# Reading a minibinder's interface with a WbuC family protein

The starting design is an 81-residue minibinder that rests its third and fourth helices, and the loop between them, against a cupin fold metalloprotein of the WbuC family from Pseudomonadota. All structures and outcomes here are computed predictions, not laboratory measurements.

Target sequence: MLNIDDVLLSALQQQAKASPRRRAHRNIHTELSDPVQRLLIAIEPDSYVKPHRHLDAAKWELFLVLKGRIAALIFDEEGRIEKRMMLSTTSGGQLGFEIPPGVWHCVVALEPDTLFFEVKPGPYVQPTDKDFARWAPNEGEAACASFLQWFVGGEVGSEPPV

Starting binder: MEKLKDINVDKLETDPKLYKRFLKLAIKKLKELLKSGKDKLDENQREDAESYLESFEKQLKKGSKPDLKYVRHFYKFIEKQ

This is the structural model for those sequences.
Amino acid sequence: MLNIDDVLLSALQQQAKASPRRRAHRNIHTELSDPVQRLLIAIEPDSYVKPHRHLDAAKWELFLVLKGRIAALIFDEEGRIEKRMMLSTTSGGQLGFEIPPGVWHCVVALEPDTLFFEVKPGPYVQPTDKDFARWAPNEGEAACASFLQWFVGGEVGSEPPV
Amino acid sequence: MEKLKDINVDKLETDPKLYKRFLKLAIKKLKELLKSGKDKLDENQREDAESYLESFEKQLKKGSKPDLKYVRHFYKFIEKQ
Repeated sequence: MLNIDDVLLSALQQQAKASPRRRAHRNIHTELSDPVQRLLIAIEPDSYVKPHRHLDAAKWELFLVLKGRIAALIFDEEGRIEKRMMLSTTSGGQLGFEIPPGVWHCVVALEPDTLFFEVKPGPYVQPTDKDFARWAPNEGEAACASFLQWFVGGEVGSEPPV
Repeated sequence: MEKLKDINVDKLETDPKLYKRFLKLAIKKLKELLKSGKDKLDENQREDAESYLESFEKQLKKGSKPDLKYVRHFYKFIEKQ
């Protein structure tokens, strides 16, 4: 039996702050083969998540914010922002969204100590290069800083930084 | 240069040959860490190591410019191992 309480969530937030990726996850499922993958994520504002998609027709992703604030971004094939959603626990706000398969997306934390919950169909399948946007930098490249600023403040219709 | 600790991180942005040397050393160290039975990495640490390895391998192939913040985080990660 797993309790999702302040002890677990605080430890996860500390792991994110210490991580080179500035994010950390806790799998609630015990096996990568579990038909329902469900996890908690802590993420810091300077964490760069490379835009990606899931091509398998069964691979939707449900996101729910538990604390803090996230911008969720949807992109076209060339990297133009098609949709920008602000997710938070603020009263009257949007708590989350579900991404259909095949849609280019990423998230960026807008506040420190941000936590969200993710659900997706299993089993776990390791991503390949086709699952990552060619127009976006890999983690650790100099361009990540400008992309992160663009994720935070970029308007719908804008193109990736050069 | 023979070892990661001998790399002058402050020069990586302006010396592409030094950055390529750093990448090769970092890749070698990460492969050893992931293969070794000496270090018991938890799931997040293993994913961090795999993320570094994938990124550095792609950067070496592509000829990418460094993000010094990312490189300094990598050194801190390796020191804990």

Helix 3 runs past the target's H25 and N27, over its P20 and R21, and on toward its loop at N138 to E141. The binder's connecting loop follows the target's G140 to A142, and helix 4 lies near the target's P20 and D46. Each step makes replacements in the parent sequence, the best binder so far.

## Helices 3 and 4

What happens when D42Q, S51G, K69L and Y70L arrive together? The variant scores below the starting design and cannot be placed reliably on the target. In the parent, D42 has no lasting contact, S51 rests against the target's R21, K69 pairs with its D46, and Y70 covers its E139 and G140. Glycine may loosen helix 3, but no single replacement can be blamed.

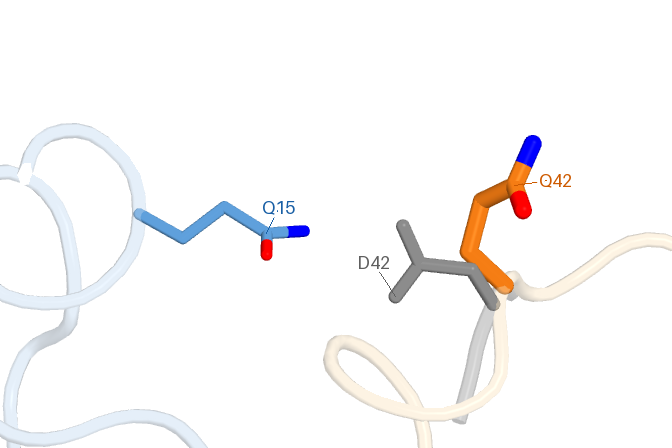
D42Q near the target's Q15, with the variant laid onto the earlier pose; close-ups show old side chains in gray, new ones in orange and target residues in blue. Throughout, dashed lines are the polar contacts of just the one model drawn; the description keeps to bonds found in a majority of the models.

What about K69N alone? It scores far above the starting design and becomes the parent sequence. The salt bridge to the target's D46 disappears, and asparagine finds no regular partner. Elsewhere, the binder's Y52 gains a hydrogen bond to the backbone of the target's P20, while H73 meets the target's R22 and F77 meets P20. Perhaps the shorter side chain lets helix 4 settle closer.

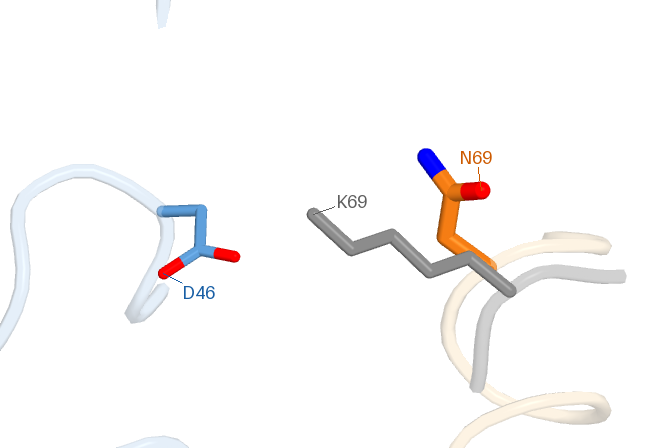
K69N beside the target's D46.

Does shortening an acid with E43D matter? It is predicted to weaken binding greatly. E43 lies against the target's H25 and hydrogen-bonds to both H25 and N27, whereas aspartate holds neither. The charge is unchanged, so the missing reach is a likely cause.

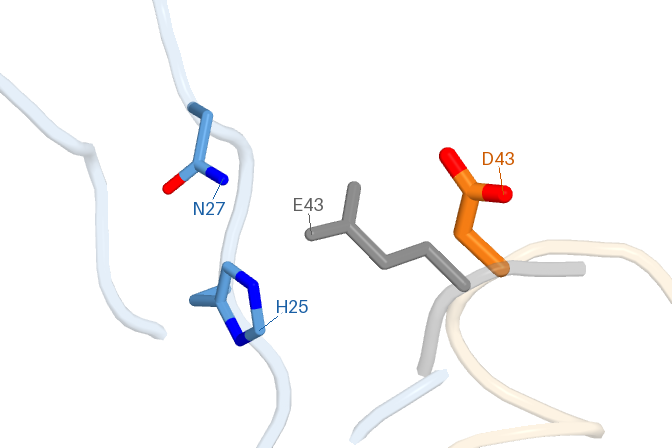
E43D with the target's H25 and N27.

How does H73R fare on helix 4? By the score, it is far inferior to the parent sequence. Arginine keeps histidine's contacts with the target's P20 and R22 and adds a hydrogen bond to the P20 backbone, but brings positive charge close to R22. The binder also loses hydrogen bonds from N44 to H25 and from Y52 to P20, along with F77's contact. Repulsion may contribute.

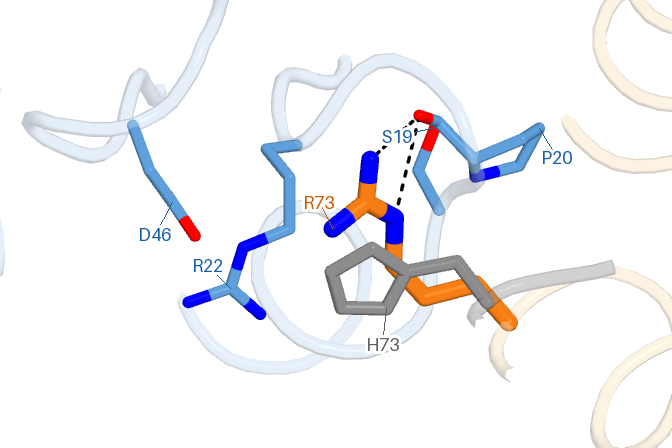
H73R among the target's S19, P20, R22 and D46.

And E47Q, which keeps the shape but removes the charge? This variant scores far below its parent. Glutamine preserves the hydrogen bond to the target's H25 but cannot form the salt bridge with its R21, and the binder's E43 loses its hydrogen bonds too. The charge seems to help position this stretch of helix.

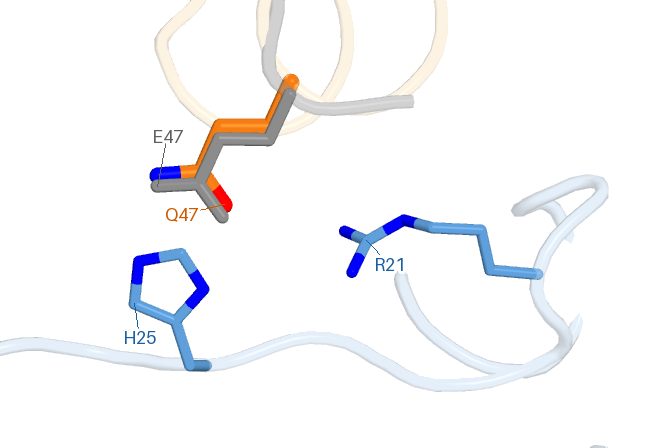
E47Q with the target's R21 and H25.

What does Y52L do? The model predicts much weaker binding. Leucine still touches the target's P20 but has no hydroxyl to bond with its backbone. The binder also adopts a different pose, so more has changed than that bond.

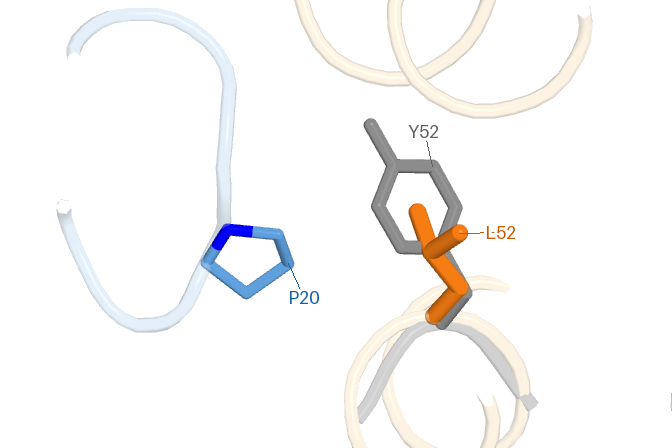
Y52L at the target's P20, with the old binder laid onto the new pose.

Suppose position 47 turns hydrophobic, with E47L? That scores far below the parent sequence. Leucine leans on the target's H25, giving up both the hydrogen bond there and the salt bridge to R21. Glutamine and leucine both lack negative charge, which suggests that R21 needs an acidic partner here.

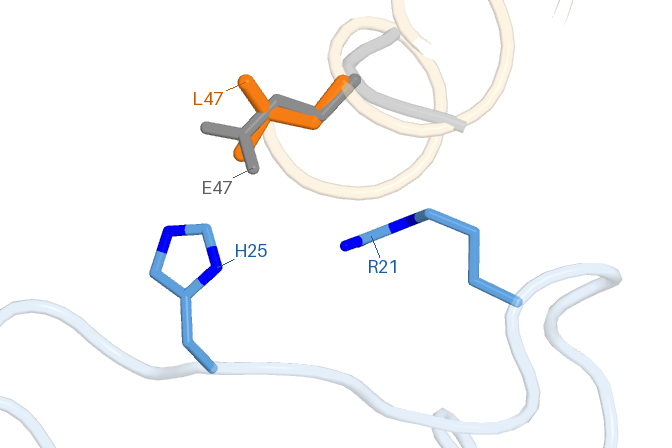
E47L with the target's R21 and H25.

## The connecting loop

What follows from D67Q? The variant is far inferior by the score. Like aspartate, glutamine sits against the target's G140 and E141 and keeps the backbone-to-backbone hydrogen bond with G140. The binder's Y52 loses its bond to P20, but the local contacts do not explain so large a drop.

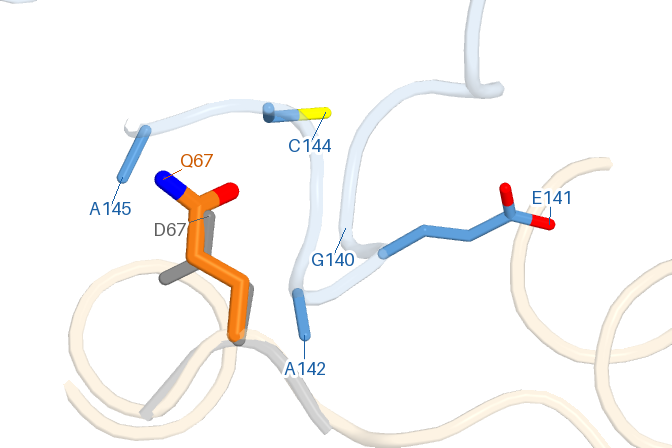
D67Q alongside the target's G140, E141, A142, C144 and A145.

How about its neighbor, with P66L? Predicted binding weakens. Proline only grazes the target's G140 and A142, and leucine does little more, while the binder's Q59 loses its hold on G140 and E141. Proline restricts the backbone, so its role may be to shape the loop.

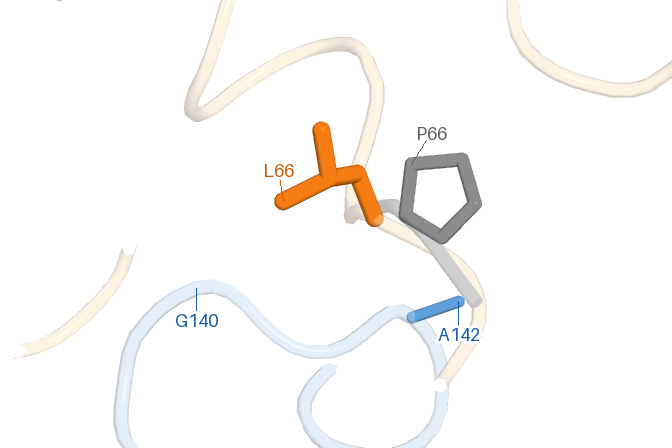
P66L near the target's G140 and A142.

What if D42V, D67S, Y70D and F77I are combined? They score far below the parent, with no dependable placement of the binder. In the parent, D42 hydrogen-bonds to the target's Q15, D67 and Y70 line its loop around G140, and F77 touches its P20. An acid at position 70 could be repelled by the target's E139, though this step cannot separate the causes.

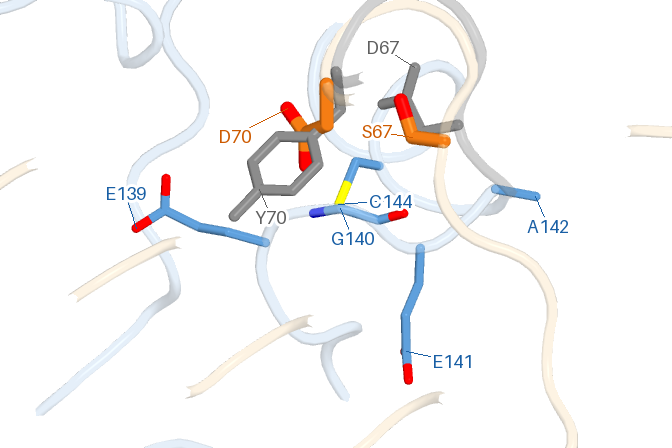
Y70D and D67S by the target's E139 to A142 and C144, with the variant laid onto the earlier pose.

## The helices around the target's P20 and H25

Where does F77M lead? It scores above the parent sequence and is carried forward with K69N. Both side chains rest on the target's P20. Flexible methionine may fit the proline ring more comfortably, but the contacts show no clear difference.

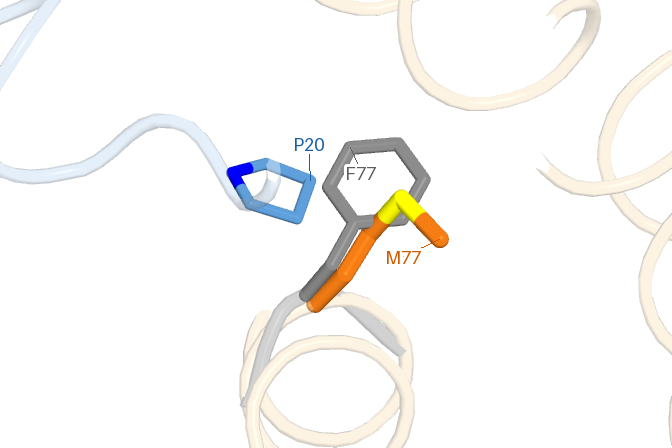
F77M against the target's P20.

What comes of an aromatic ring on helix 3, with E43F? It is predicted to weaken binding sharply. Glutamate's hydrogen bonds to the target's H25 and N27 vanish and the pose changes, leaving phenylalanine against the target's P127 and F132, its backbone bonded to Y124. As with aspartate, losing the original polar contacts may be the cost.

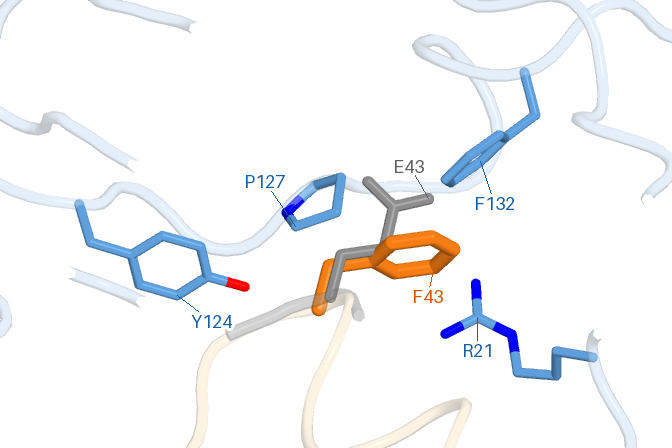
E43F with the target's R21, Y124, P127 and F132, and the old binder laid onto the new pose.

What does H73R do now that the parent carries M77? This time it is superior by the score, and it is kept. Arginine again touches the target's P20 and R22 and bonds to the P20 backbone, but now also forms a salt bridge with the target's D46. That pairing plausibly offsets the nearby charge of R22. Y52's hydrogen bond is lost here too, so improvement does not depend on it.

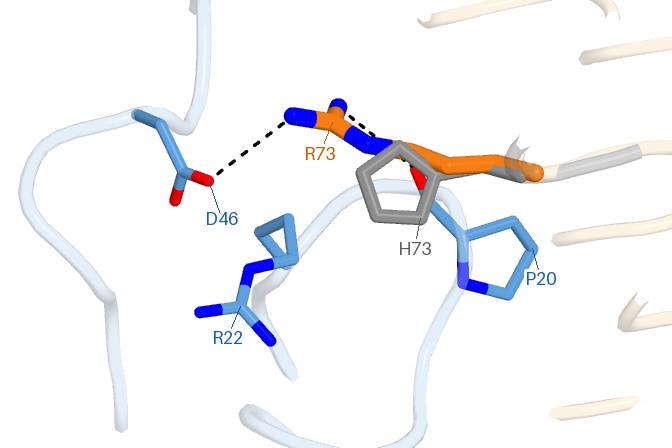
H73R with the target's P20, R22 and D46.

And reversing that charge, with R73E? The result scores far below the parent sequence, and the model finds no convincing pose. Glutamate might suit the target's R22, but it can neither donate arginine's hydrogen bond to P20 nor pair with D46, which would probably repel it.

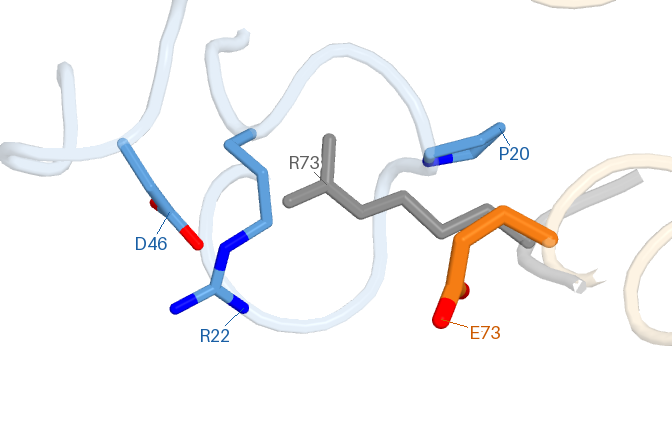
R73E with the target's P20, R22 and D46.

What do L41M, S51A, Y52L and M77F do together? They are predicted to strengthen binding, and all are kept. Position 41 has no lasting target contact before or after. A51 stays against the target's R21 without serine's hydrogen bond to E139, and L52 and F77 both rest on its P20. The binder's D48, S64 and D67 gain contacts, while E43 releases H25.

Alanine favors helices, which may help, but no replacement can take the credit alone. Y52L, costly earlier, is tolerated in this company, perhaps because the parent has already lost tyrosine's hydrogen bond.

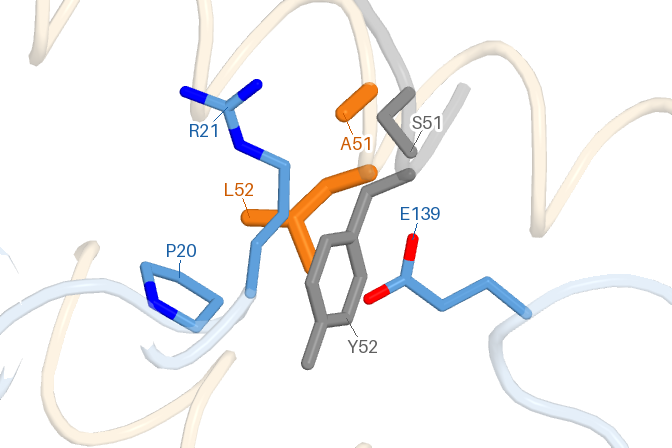
S51A and Y52L with the target's P20, R21 and E139.

## What the target asks of a binder

The best design carries L41M, S51A, Y52L, K69N and H73R. It scores far above the start, and its interface is predicted with confidence.

Final binder: MEKLKDINVDKLETDPKLYKRFLKLAIKKLKELLKSGKDKMDENQREDAEALLESFEKQLKKGSKPDLNYVRRFYKFIEKQ

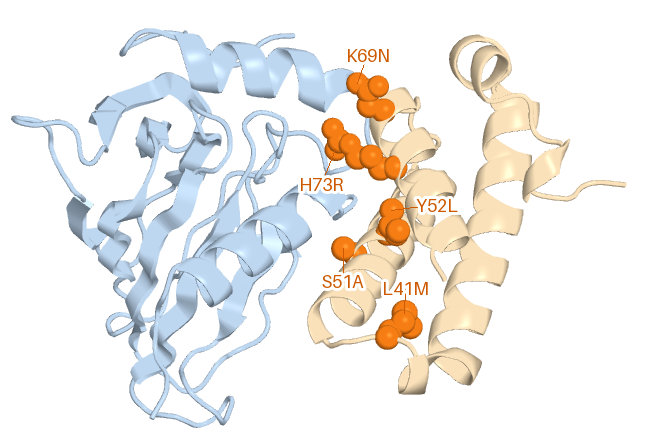
The final complex, with the target in pale blue, the binder in pale orange and side chains that differ from the start as orange spheres.

The predictions favor acids facing the target's R21, supplied by the binder's E47 and D48, and hydrophobic side chains at positions 52 and 77 around the target's P20. They favor asparagine over lysine at 69, and arginine at 73 when it can reach the target's D46.

Along the target's acidic loop, the model retains the binder's S55, Q59, K62, S64 and Y70, with backbone hydrogen bonds from K65 and D67. Nearby, the binder's K58 pairs with the target's D129. None of these is tested alone except D67, which is preferred over glutamine.

The predictions argue against neutralizing E47, placing an acid at 73, or putting leucine in place of P66. They also prefer glutamate at 43 to aspartate or phenylalanine, although its contacts fade in the final design. Positions 52 and 73 show that a replacement has to be judged within the sequence that carries it.